The starting design was a 73-residue helical minibinder that rested mainly through helices 2 and 4 on the strands and loops of a TY-Chap central domain-containing protein from Symbiobacterium. All structures and outcomes here were computed, and none was tested experimentally.

Target sequence: MNKAEMYYEYLKEEGYVPRYDSDGDIVFKVEGLTYLLFASEDDEPFFRLCLPNIWKVESAAERERALAAACRVNAEIKVVKLHLVEDNVWASVEMLIDPPEGFKPVFDRALKIVRLGAERFVSYMNTPVQ

Starting binder: SFDSLSPKQKSLITGSPAEQKKIKSKSKRLDNLLEAAMEKAGGSMSPESEKSLKALRELYNDYFDELLDEESQ

In silico complex, binder last:
């Protein structure tokens, strides 16, 4: 069973509804959010769980605000990265897990961490500048 | 130093060029899905309301799931 199949079967066993996207990575919903679980076989210990495109940056000023908010969240929450992919912000939990099955006991925590990172980032972006 | 690493070792740190391109492509596809969903909703939501994480989740995820179901058939 390759890593993609292991992730897919685990998600099914836990009651999620996983789908493969066109790249063979895994997509599933939890409480209205769509998560992306990368399933690359090139780096077997690497686990990457993302909430993609949580904020689209539309100006240079907004980019500066987003970078400041991302840096703040990254310092406050363990494991998660808030980062830009071109004009979009992503929240990502990235871990080195060997053997790869070791993701199972930490998956629920990873899911909560990436969601909290995304939620706190959006909260900071929505705080009015006085 | 990083420059002295083999190409394989470098890709374990930064990811391969193909992986980096894939991430950008996914982000672009998701942008297109959101834009289509906003057109279907008639552009009735304010930018501030649209940027609330809850509202964006619900609109985006429903539309995204429909496209994934069509692709998986």

On binder helix 2, K22 and K26 met an acidic patch formed by target D21, D23 and D25, while I23 lay against target F38, V85 and W90. On helix 4, N61 hydrogen-bonded to target G32 and T34, and D65 and D69 paired with target K29 and R19, respectively. Each mutant was made from the reference, the best design so far. Residues belong to the binder unless marked as the target's.

## Mutant 1

P7E, D31Q, N61D and L68F left the score about level, so the reference stayed. D61 traded hydrogen bonds to target G32 and T34 for a salt bridge to target K29, while Q31 lost the bridge to target K56. F68 reached target R19, and E7 made no steady contact. Gains and losses may have cancelled.

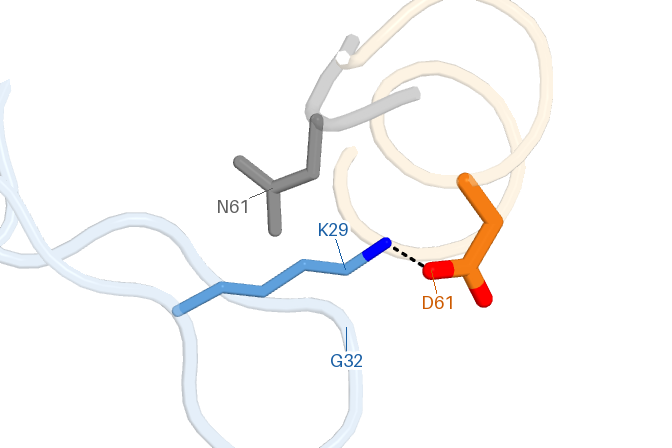
N61D near target K29 and G32, with the old binder overlaid on the new pose, the old side chain gray, the new orange and target residues blue. In every panel, a dashed line is a polar contact in that particular model; a bond that most other predictions lack is treated as absent in the text.

## Mutant 2

Predicted binding hardly changed with R57Q and S72D, and neither was kept. Glutamine removed a positive charge near target R115 and hydrogen-bonded to the target T34 backbone, without evident benefit. D72 only grazed target R19.

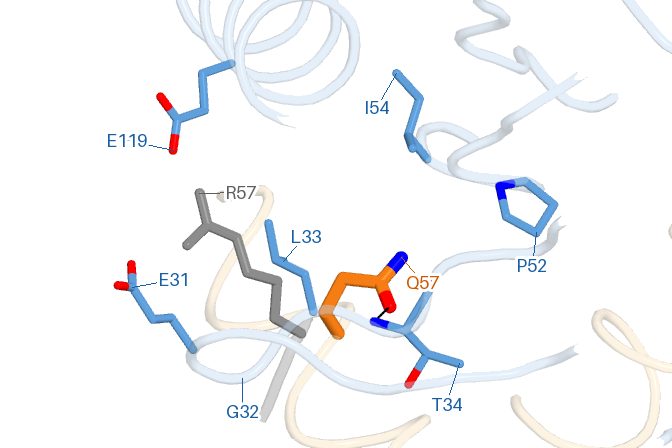
R57Q among target G32, L33, T34 and P52.

## Mutant 3

L30Y with K54Y was superior by the score and became the reference. Y30 kept leucine's contacts with target P52 and N53. Position 54 on helix 4, previously unengaged, now lay against target L33, A118, E119 and V122. Covering this largely nonpolar patch with a ring plausibly helped, though neither mutation was tested alone.

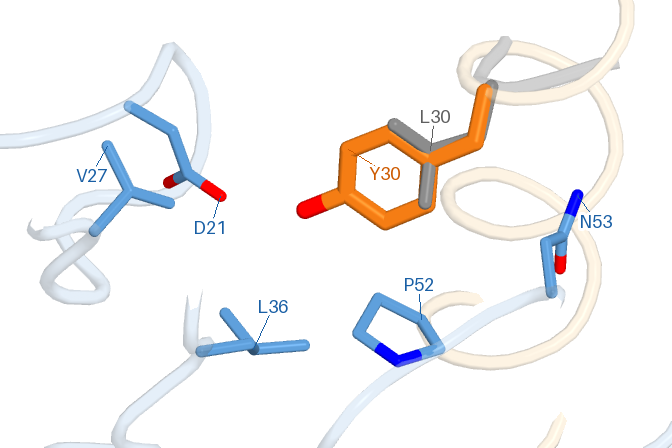
L30Y beside target L36, P52 and N53.

## Mutant 4

D31S, D69E and S72D scored about even with the reference and were dropped. S31 kept hydrogen bonds to target N53 and N88 but lost the salt bridge to target K56. D72 took over from position 69 in pairing with target R19, relocating an existing interaction.

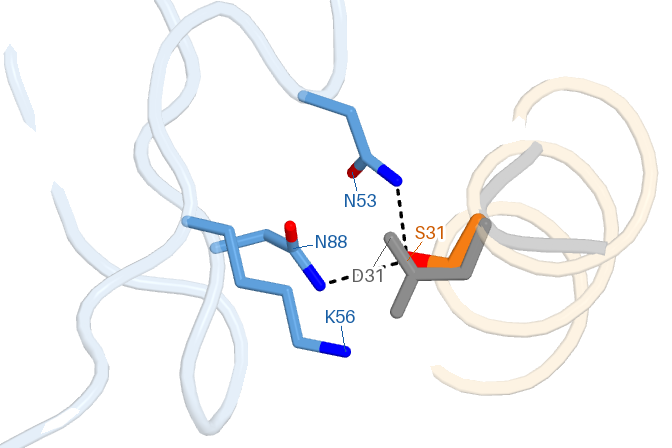
D31S with target N53, K56 and N88.

## Mutant 5

Y63E and D69E made little difference to predicted binding, leaving the reference in place. Position 63 had no lasting target contact with either side chain. The longer glutamate at 69 touched target R19 without the salt bridge, suggesting that this bridge was dispensable.

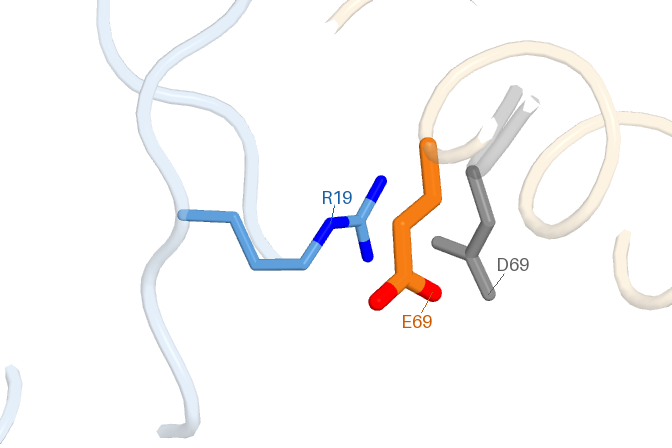
D69E next to target R19.

## Mutant 6

With S52N and L53G, the design was predicted to bind more tightly, and both were carried forward. In the loop before helix 4, N52 added target V122 to the existing contact with target W55. G53 and Y54 both formed backbone-to-backbone hydrogen bonds with target I54. Removing leucine's bulk may have let the main chains approach, although the two mutations were not separated.

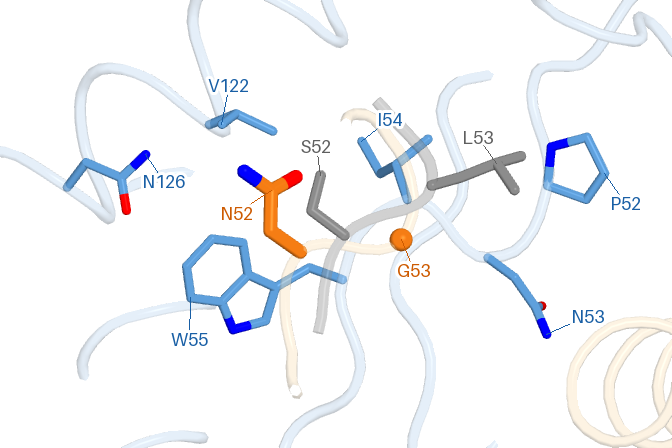
S52N and L53G near target I54, W55 and V122.

## Mutant 7

K28R with S72D was inferior by the score and was discarded. R28 gained a salt bridge to target E86, and D72 one to target R19. Elsewhere, R29 lost its bridge to target D23 and G53 its backbone bond to target I54, perhaps outweighing the new charge pairs.

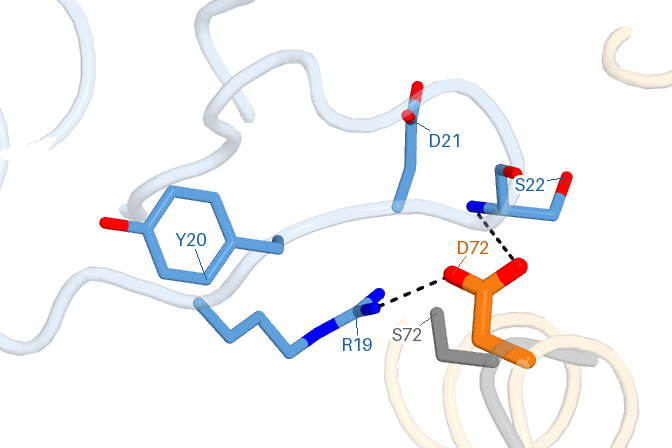
S72D alongside target R19, Y20, D21 and S22.

## Mutant 8

Weaker binding was predicted for S27L, G53F, Y54F and E58D, so the reference held. L27 lost serine's contact with target W90, while D58 stayed peripheral. Neither phenylalanine kept the backbone bond to target I54, and F54, lacking a hydroxyl, lost hydrogen bonds to target R115 and E119. Any of these losses could have contributed.

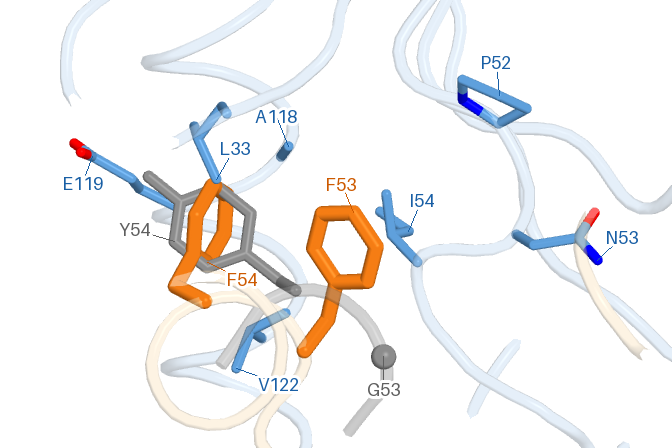
Y54F and G53F among target L33, I54, A118 and E119.

## Mutant 9

K8Y, K26R and D65N together were far inferior by the score and were rejected. Y8 barely reached the target, like the lysine before it. R26 kept all three salt bridges but lost contact with target F38, and neutral N65 gave up the bridge to target K29. These modest changes did not clearly explain so large a drop.

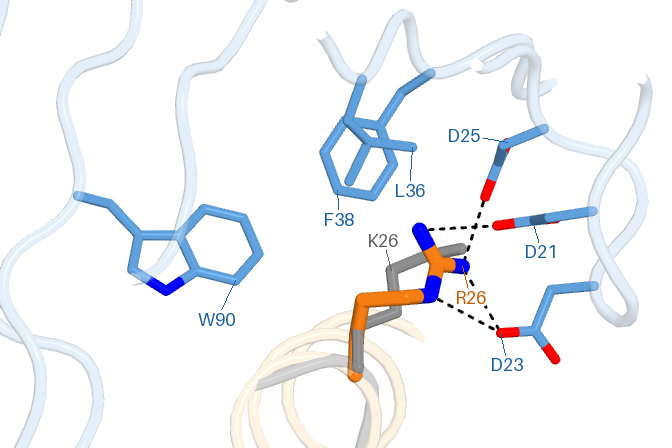
K26R with target D21, D23, D25, F38 and W90.

## Mutant 10

The S27Y and D65T mutant was predicted to bind more weakly and was set aside. Y27 left target W90 for target E86, D87 and N88, and nearby D31 lost its hydrogen bonds, suggesting that the ring did not fit serine's space. T65 lost both the bridge to target K29 and the bond to target T34.

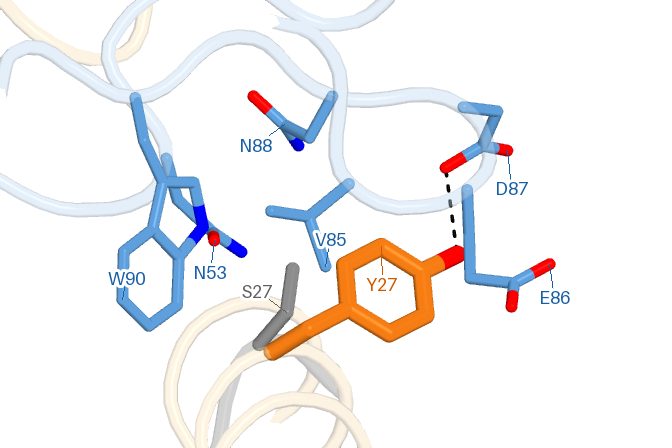
S27Y near target V85, D87, N88 and W90.

## Mutant 11

T14V, N52S, Y54K and Y63E roughly tied with the reference, which was retained. K54 abandoned tyrosine's patch for target W55 and salt bridges with target E58 and E62, possibly a compensating arrangement. The S52 backbone bonded to target N126, while positions 14 and 63 remained unengaged.

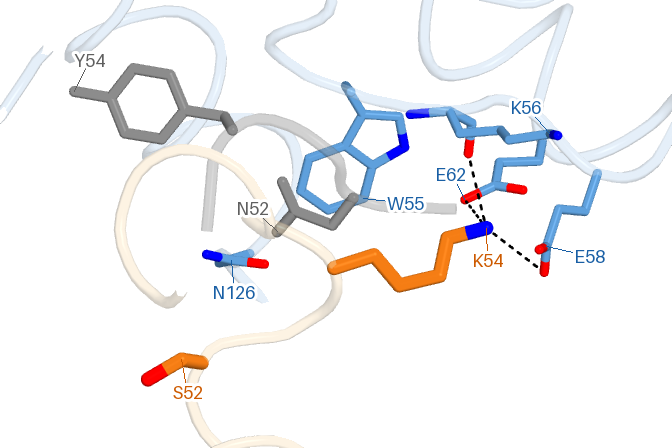
Y54K and N52S near target W55, E58, E62 and N126, with the old binder overlaid on the new pose.

## Mutant 12

Tighter binding was predicted for S27A, R57Q, E58K and S72D, making this the reference. A27 preserved serine's fit against target V85 and W90 and its backbone bond to target N53. Q57, K58 and D72 hydrogen-bonded to the target backbone at T34, E31 and S22, respectively. R57Q and S72D had been neutral together, hinting at a role for A27 or K58, though the background had since changed.

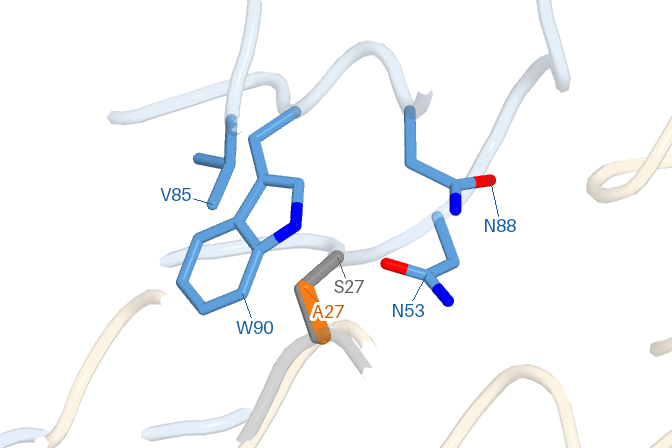
S27A beside target N53, V85 and W90.

## Mutant 13

N52Y with D65N was predicted to bind far more weakly and was not kept. Y52 added a hydrogen bond to target N126, but neighboring K51 lost its backbone bond to target K56. N65 forfeited the salt bridge that D65 now made with target R19. Either a disturbed loop or the missing charge could have been responsible.

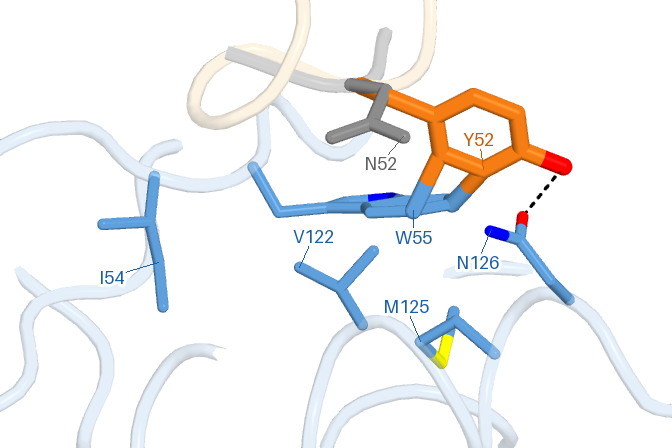
N52Y near target W55, V122 and N126.

## Mutant 14

K28R, D31S and D69E proved superior by the score, and all entered the reference. R28 paired with target E86, where lysine had made no steady contact. S31 largely withdrew from the target, and E69 touched target R19 without bridging. The arginine was the clearest gain in contacts, but it had also appeared in inferior mutant 7, so any benefit probably depended on context.

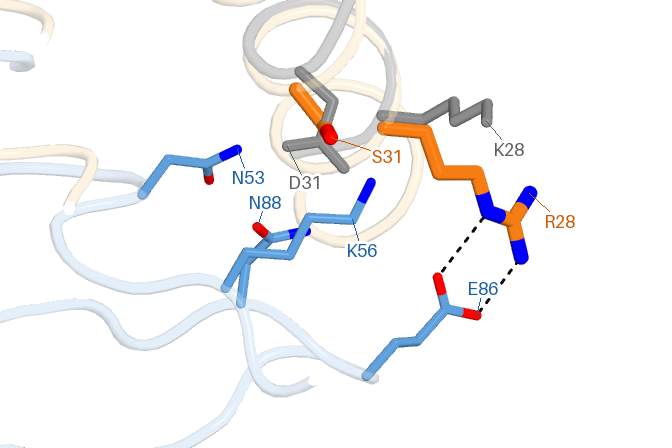
D31S and K28R with target N53, K56, E86 and N88.

## Mutant 15

By the score, K51H, Q57M, E69D and D72H were inferior, and none was adopted. On helix 3, H51 lost lysine's bridge to target E62 and backbone bond to target K56. M57 and H72 also lost bonds to the target backbone. Methionine's nonpolar contacts and D69's restored bridge to target R19 apparently did not compensate.

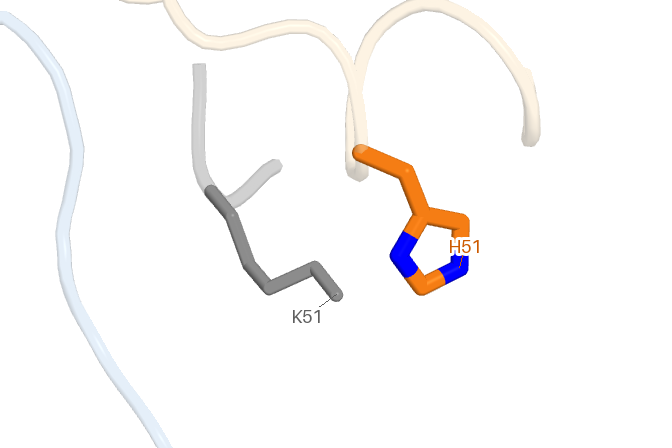
K51H, with the old binder overlaid on the new pose and no target residue close enough to draw.

## Mutant 16

Predicted binding was much weaker with Q57M and N61G, so the reference stood. M57 exchanged the bond to target T34 for contacts with target I54 and A118, both of which Y54 lost, suggesting competition for that patch. Glycine removed N61's hydrogen bonds to target G32 and T34 and may also have loosened helix 4.

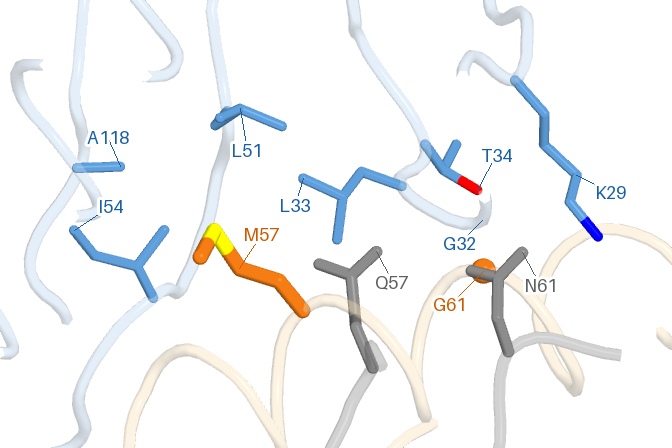
Q57M and N61G among target G32, T34, I54 and A118.

## Mutant 17

A27S, N52S, N61S and E69D were inferior by the score and went no further. S27 added hydrogen bonds, S52 still touched target W55, and D69 bridged to target R19. S61, however, seemed too short to reproduce asparagine's bonds to target G32 and T34, a plausible but unisolated cause.

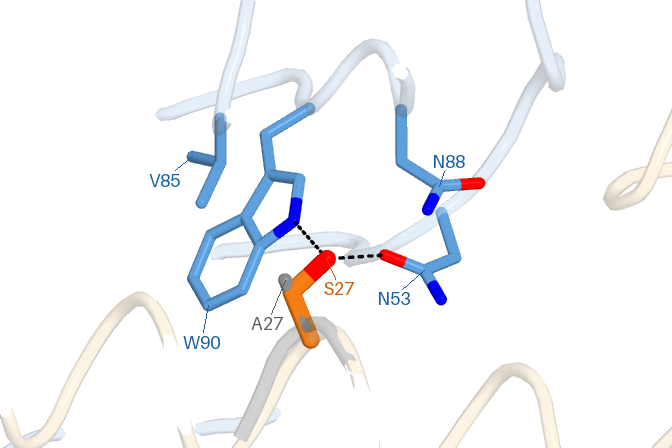
A27S with target N53, V85 and W90.

## Mutant 18

S11Y and K21E left predicted binding essentially unchanged and were not retained. Y11 gave helix 1 a new contact with target D42, perhaps too peripheral to matter. Position 21 made no steady contact with either charge.

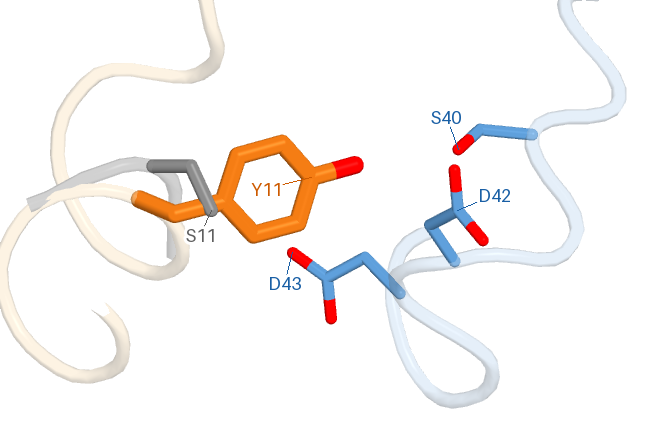
S11Y near target S40, D42 and D43.

## Mutant 19

A27E with Y54F was far inferior by the score and was rejected. E27 bridged to target R48 but lost the backbone bond to target N53, and K22 came away from the acidic patch, suggesting that glutamate displaced helix 2. F54 lost tyrosine's hydrogen bonds to target I54 and E119.

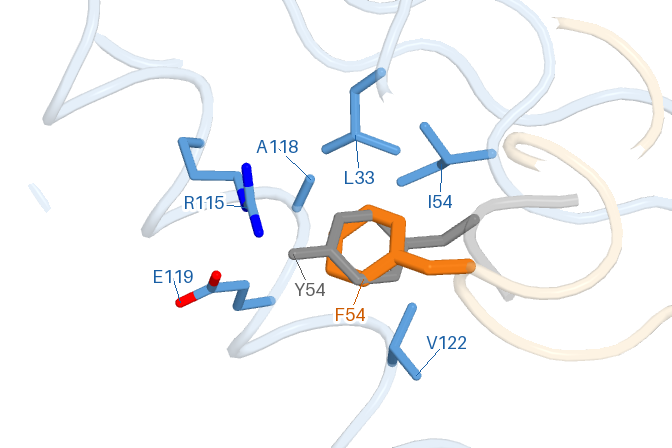
Y54F among target L33, I54, A118, E119 and V122.

## The final design

Mutant 14 was the best overall, far superior to the start by the score, and its interface was predicted with confidence. It carried S27A, K28R, L30Y, D31S, S52N, L53G, K54Y, R57Q, E58K, D69E and S72D.

Final binder: SFDSLSPKQKSLITGSPAEQKKIKSKARRYSNLLEAAMEKAGGSMSPESEKNGYALQKLYNDYFDELLEEEDQ

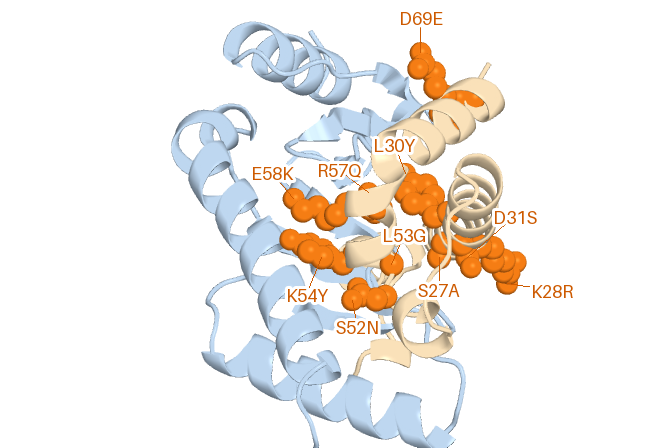
The final complex, with the target pale blue, the binder pale orange and side chains that differ from the start as orange spheres.

Because mutations always came in groups, preferences at single positions remained inferences. On helix 2, the predictions favored lysines at 22 and 26 facing the target's aspartates, nonpolar I23, and a small residue at 27 against target V85 and W90. Around the start of helix 4, they favored K51, N52, G53 and Y54, combining backbone pairing with a ring over target L33, A118 and V122, although lysine at 54 was tolerated in another arrangement. Further along, they favored hydrogen-bonding amides at 57 and 61 and an acidic residue at 65.

The changes to avoid were those found only in inferior mutants, notably large side chains at 27, phenylalanine at 54, methionine at 57, glycine or serine at 61, and neutral residues at 65. An added salt bridge was no guarantee of tighter predicted binding, especially when backbone hydrogen bonds were lost alongside it.